# Editing a nanobody against a PqqD family protein

Our target was a PqqD family protein from a Myxococcales bacterium. The site lay where its strands met a helical surface, with hydrophobic side chains flanked by charged ones.

The target sequence: MSQINLPQRSQMASFERFDGEMIVVKSDEAVMRVLNPVGAFIFERLDGRMNLNDLVQAITETFAVSPEVATADLERFIEDLSRRGLLAADRV

The starting binder, a 121-residue nanobody: EVQLVESGGGLVQAGGFLRLSCELRGSTSSNNGVAWFRQAPGKEREFVAGMSVNTFYAEFVKGRFTISRDNAKSTVYLQMSSLKPEDTAIYFCARSDSLIFDVGPESFDYWGRGTQVTVSS

Backbone model:
Amino acid sequence: MSQINLPQRSQMASFERFDGEMIVVKSDEAVMRVLNPVGAFIFERLDGRMNLNDLVQAITETFAVSPEVATADLERFIEDLSRRGLLAADRV
Amino acid sequence: EVQLVESGGGLVQAGGFLRLSCELRGSTSSNNGVAWFRQAPGKEREFVAGMSVNTFYAEFVKGRFTISRDNAKSTVYLQMSSLKPEDTAIYFCARSDSLIFDVGPESFDYWGRGTQVTVSS
């Protein structure tokens, strides 16, 4: 069990909900990205104050997924966001 | 195991119509991102259209193609109209298991074998 706080969204990312999905645009790139409903739920909560266990619990309470699946999906998603520069200058 | 099987390609005259189909075999979710890509000889594979909840189109489409999905049949369609010779390519269906969807082919985990579309003038 980890109590590591999750990283914060980049201040350069603009985002807007659209029919359960989220459109994310990074101001220093002309690239639009779409987050599915689970991704949008996570991204909204990446404020620098969420820990892994609390967010996994929120995911499982909102979506029909196991804690194991939620954990794996969340960890992969954070890596995906980091590679795309959508997280604040993180400590890797 | 996830498999994607395209069909509906063929030879058509400029200005013509085709409907491509992609059957999604194996475990699937209505929230998965699905897309059509195309690749002409000597060119890079390029995004054509994609969807999960919402639909997205490459700029060159300009309203000529429509992506849709029939979840009861586990099938994704690309309705093509006003076809041009430059639309000639192999068309690939793709699926992503990621929570983030973008137009890059590296964002897609599963690919079909492709179906040839040839548009004659």

We'll number each chain sequentially, without an antibody scheme. The binder's CDR2 loop sat by target E21, while CDR3 ran along target V34 toward F77 and R84. Every complex here was modeled, and every binding outcome is a prediction drawn from those models. Each round edited the baseline, the best binder up to that point.

## Round 1: F56P+I100L

In CDR2, F56 rested on target M32 and V34. In CDR3, I100 lay against target R33, L35, F77, D80 and R84. With proline and leucine there, the design was inferior by the score and was dropped. It could not be placed reliably on the target, though proline may have distorted the binder's backbone.

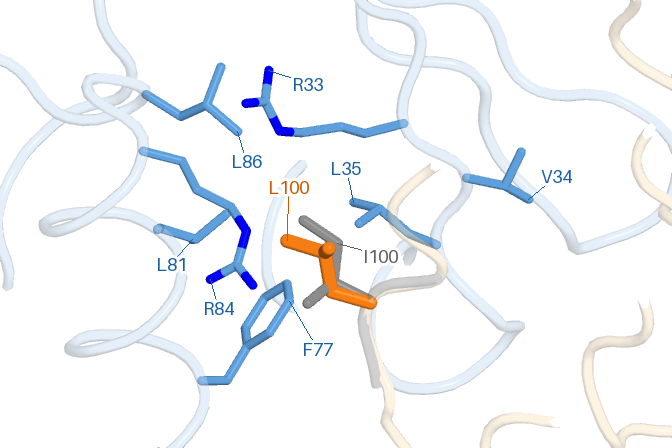
I100L, with the old side chain gray, the new one orange, and target residues including L35, F77 and R84 blue. Here and below, any dashes link polar atoms that lie close in one sampled model; the text follows the consensus of the predictions, so the two can differ.

## Round 2: N31G+L99S

N31, in CDR1, only grazed target N36. L99, in CDR3, made a backbone hydrogen bond with that residue and nestled against target V38, G39 and F77. The pair proved inferior by the score, so the baseline stood. No dependable pose emerged, but serine plausibly offered too little hydrophobic surface.

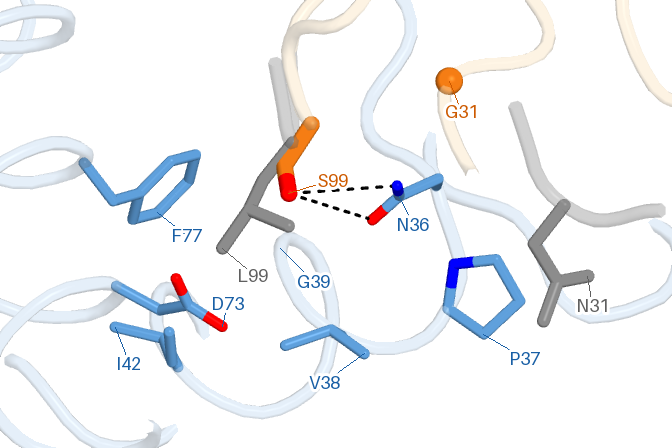
N31G+L99S near target N36, V38 and F77.

## Round 3: N31L+V53H

This time N31, beside target N36, changed along with CDR2's V53, which touched target E21 and P37. By the score, the result was inferior, and we kept the starting design. The binder's placement was too uncertain to tell us why.

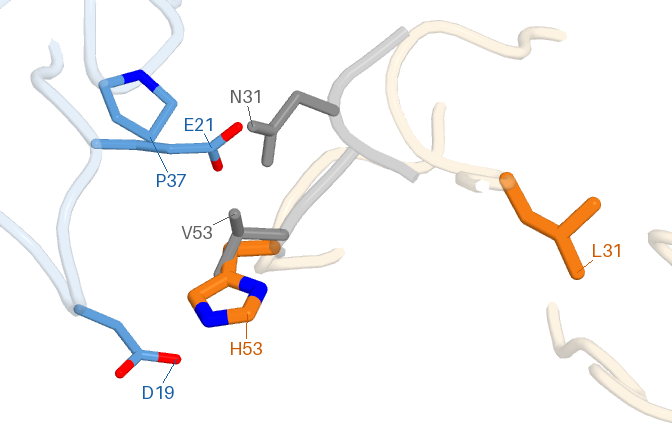
N31L+V53H with target D19, E21 and P37.

## Round 4: S29R+I100M

S29, in CDR1, had no regular partner, while I100 occupied the patch around target L35 and F77. This design was superior by the score and became the baseline.

R29 formed a salt bridge with target D73. M100 kept isoleucine's contacts and also reached target L81, although binder N54 lost its hydrogen bond to the backbone of target F18. The charge pair, methionine's flexible reach, or both could explain the gain.

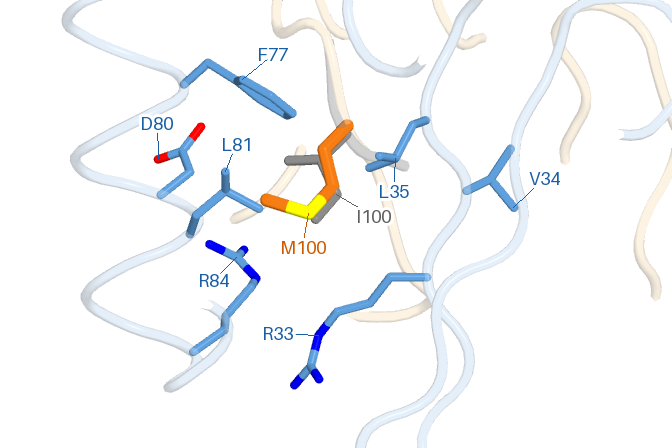
I100M among target L35, F77, L81 and R84.

## Round 5: S52N+V53I

Back in CDR2, both residues hydrogen-bonded to target E21, V53 through its backbone. The score rated the edited binder superior, and both edits were carried forward.

Those bonds survived, N52 now also leaned on target E21, and I53 reached target P37, a contact the baseline had lost. Binder N54 regained its bond to target F18. Slightly larger side chains probably seated the loop more snugly.

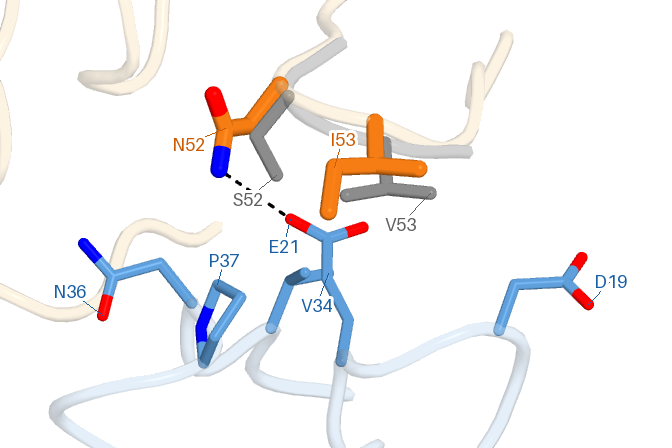
S52N+V53I beside target E21 and P37.

## Round 6: F56L+V103S

By now F56 covered target I23, M32 and V34, while CDR3's V103 had no lasting contact. The result, superior by the score, became our baseline.

Yet L56 touched only target M32, and S103 found no partner, so the contacts don't explain the gain. Perhaps serine suited an exposed position better than valine.

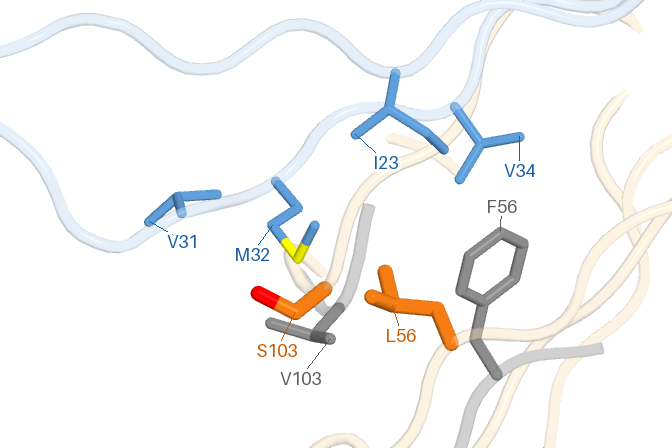
F56L+V103S with target I23, M32 and V34.

## Round 7: N52D+M100W

N52 was bonded to target E21, and M100 lay among target L35, F77 and L81. This pair was far inferior by the score and was discarded.

D52 put a negative charge beside target E21. W100 hydrogen-bonded to target D80 but missed L81, and binder D102 and S107 both lost their bonds to target R84. Repulsion and excess bulk may each have contributed.

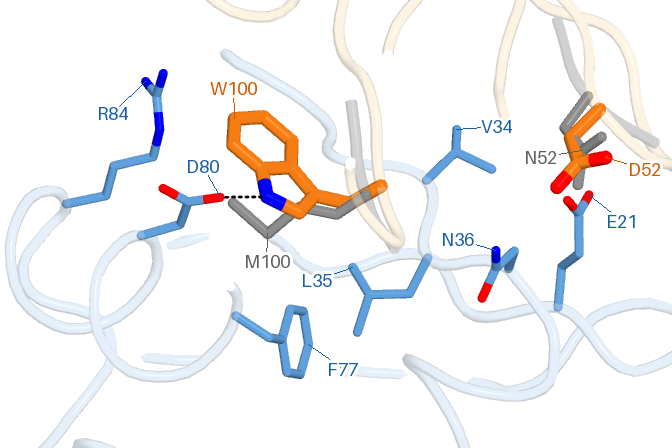
N52D+M100W with target E21, F77, D80 and R84.

## Round 8: N32A+S107D

CDR1's N32 had no stable contact, and CDR3's S107 hydrogen-bonded to target R84. The design came out inferior by the score, leaving the baseline unchanged.

D107 gained a salt bridge to target R84 but also approached the acidic D80, and binder L56 slipped off target M32. Repulsion may have outweighed the bridge, though A32, still without a partner, could also have mattered.

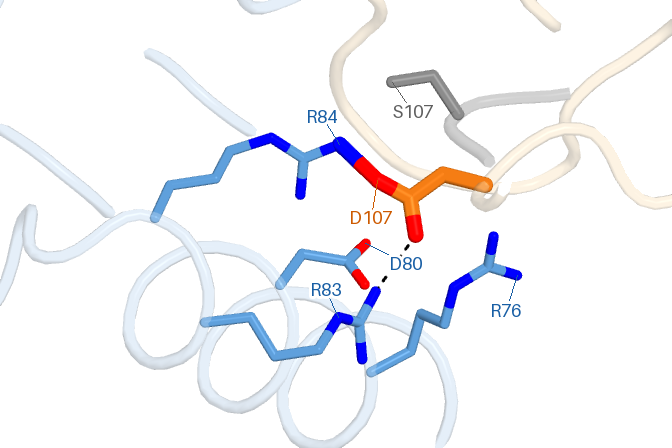
S107D near target D80 and R84.

## Round 9: L56V+D102I

L56 touched target M32, while CDR3's D102 made salt bridges with target R33 and R84. By the score this variant was far inferior, and neither edit stayed.

V56 merely brushed target M32 and V34. I102 lay against target V31 and R33 but had no charge to offer, and binder S98 and S107 lost their hydrogen bonds. Leaving the arginines unpaired was probably costly.

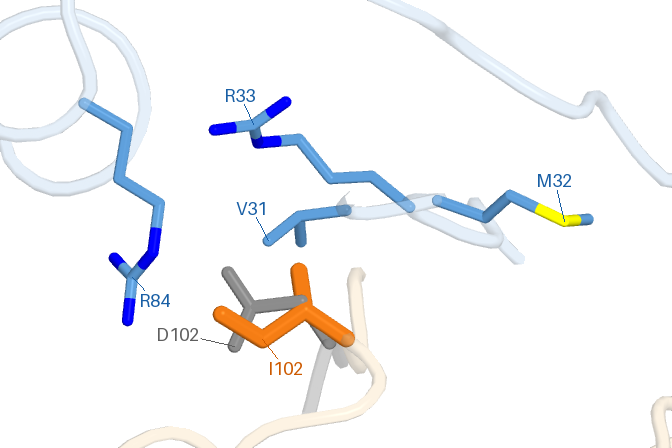
D102I with target V31, R33 and R84.

## Round 10: N52V+M100T

Here the edits replaced an amide bonded to target E21 and the methionine reaching target L81. The outcome was far inferior by the score, so the baseline held.

V52 traded target E21 for contact with N36. T100 bonded to the backbone of target V34 but kept only F77 from methionine's patch. Both swaps looked mismatched: nonpolar beside an acid, and short and polar on a hydrophobic surface.

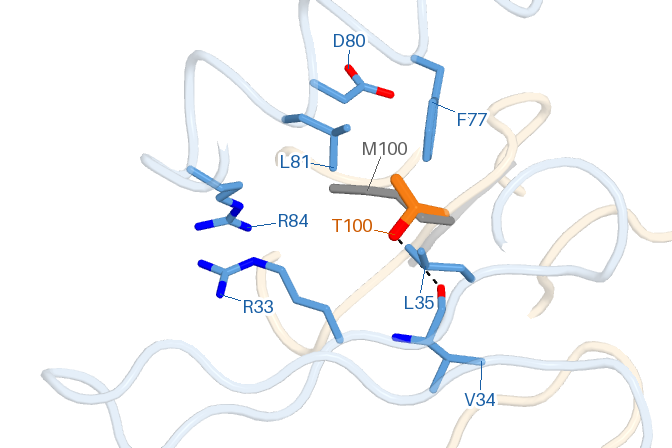
M100T with target V34, L35 and F77.

## Round 11: N52H+L99T

N52 held target E21, and L99 spanned target N36, V38, G39, D73 and F77. Inferior by the score, this pair was set aside.

H52 kept its bond and added contact with target V34, L35 and N36. However, T99 fell short of target F77, and L56 left target M32. As with serine earlier, losing leucine's hydrophobic reach may have hurt.

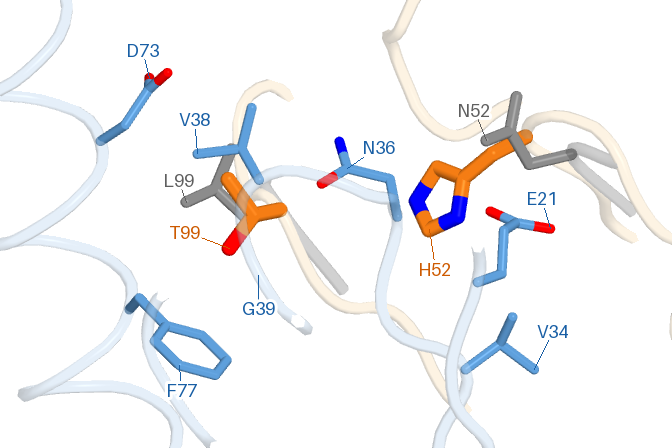
N52H+L99T near target E21, N36 and F77.

## Round 12: S98W+F101V

In CDR3, S98 hydrogen-bonded to target D80, and F101 met target V34 through both packing and a backbone bond. The score placed this design as far inferior, and it was dropped.

W98 kept a bond to target D80 and spread over D73, R76 and F77, while V101 retained only its backbone bond. Elsewhere, binder N31 lost a bond to target N36, and D102 its bridge to target R84. Tryptophan may have displaced its neighbors, while valine seemed too small to replace the ring.

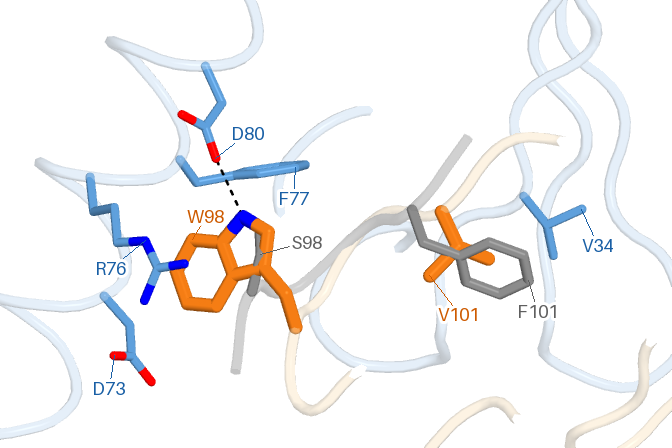
S98W+F101V with target V34, R76 and D80.

## Round 13: S98G+F108W

S98, still bonded to target D80, now changed with F108, a CDR3 residue lacking any persistent target contact. This combination was superior by the score and took over as baseline.

G98 gave up the bond and only skimmed target N36 and R76, and W108 gained no partner. The contacts offer no explanation, though either edit might have helped the loop settle.

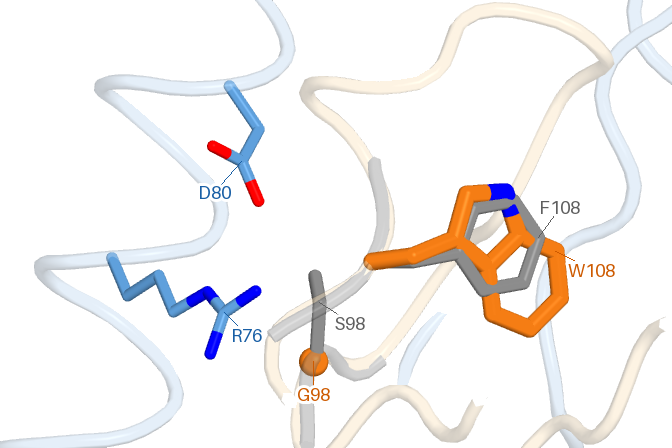
S98G+F108W with target R76 and D80.

## Round 14: L56Y+M100F

Aromatic rings replaced the leucine on target M32 and the methionine by target L81. The design was far inferior by the score, and we kept the baseline.

Y56 bonded to target E21 and covered I23, M32 and V34. But F100 missed target L81, and S107 lost its bond to target R84. That echoed tryptophan, suggesting that rigid rings fitted position 100 poorly.

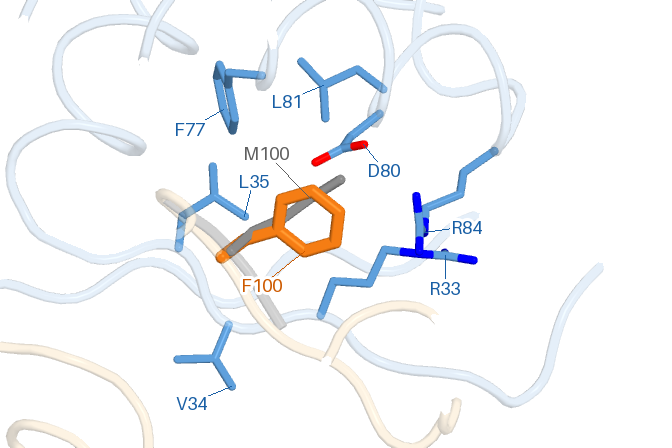
M100F among target L35, F77, L81 and R84.

## Round 15: L56P+S107H

L56 sat against target M32, and S107 bonded to target R84. The edited binder, far inferior by the score, was not retained.

P56 still touched target M32, and S103 gained bonds to that residue's backbone. H107 rested on target R84 without a hydrogen bond. That loss, or strain from proline, may have outweighed the additions.

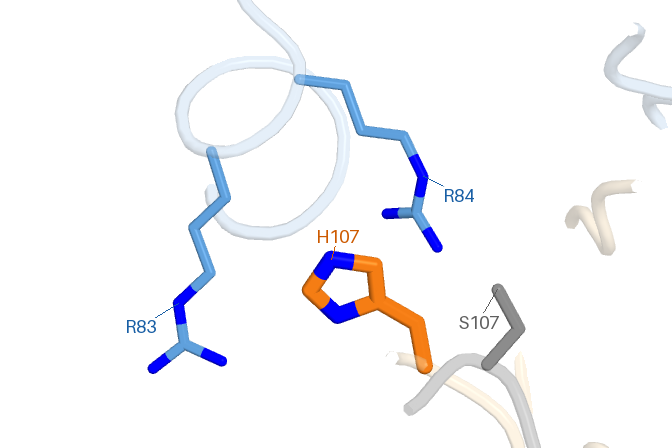
S107H beside target R83 and R84.

## Round 16: R29G+D102N

R29 was paired with target D73, and D102 with target R33 and R84. Removing both charges gave a far inferior design by the score, and the baseline remained.

G29 had no steady contact, and N102 touched target V31 and R33 without salt bridges. Binder L56 and S107 also lost their partners. Since asparagine is shaped much like aspartate, charge probably mattered, although we can't separate the two edits.

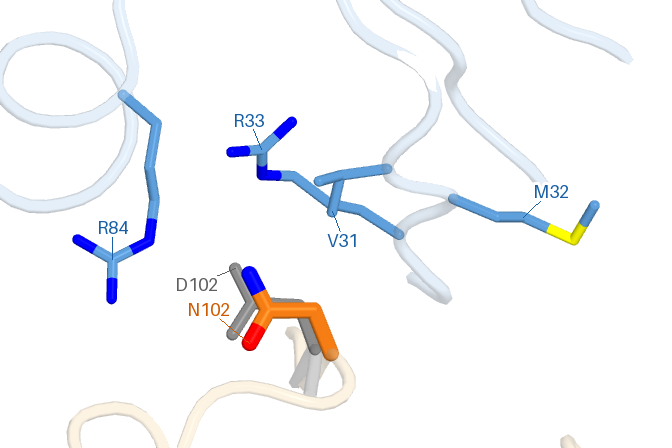
D102N with target V31, R33 and R84.

## The design with S29R+S52N+V53I+F56L+S98G+I100M+V103S+F108W

The best design came from round 13 and included the edits of rounds 4, 5 and 6. It was far superior to the start by the score, with a confidently predicted interface.

Its sequence: EVQLVESGGGLVQAGGFLRLSCELRGSTRSNNGVAWFRQAPGKEREFVAGMNINTLYAEFVKGRFTISRDNAKSTVYLQMSSLKPEDTAIYFCARSDGLMFDSGPESWDYWGRGTQVTVSS

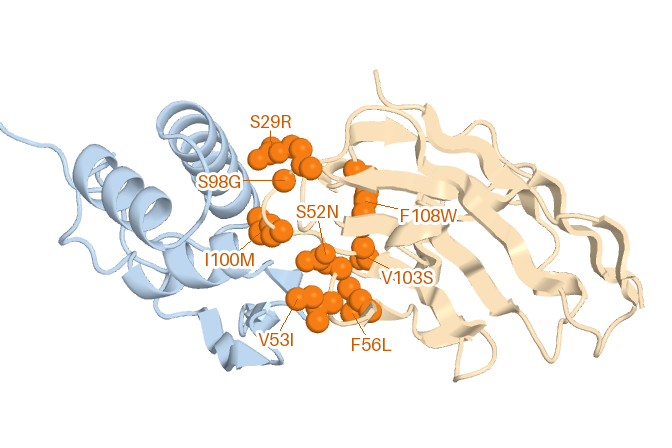
The final complex, with the target pale blue, the binder pale orange and the side chains changed from the start as orange spheres.

So what did this target want? Edits came in pairs, so individual preferences remain inferences. At the center, the predictions favored hydrophobic side chains: leucine at 99 reaching target F77, flexible methionine at 100 reaching target L81, and phenylalanine at 101 on target V34. Backbone bonds from 99 and 101 anchored that stretch.

Around it, they favored complementary charges: binder R29 with target D73, D102 with target R33 and R84, and the unedited D109 with target R76. A small, neutral serine at 107 also bonded to target R84. In CDR2, they favored N52, I53 and N54 gathered around target E21, with leucine at 56 on target M32.

The predictions disfavored designs with acids beside target E21 or D80, rings at 100, short polar residues at 99 or 100, proline at 56, or no charge at 102. Extra contacts alone did not ensure better predicted binding.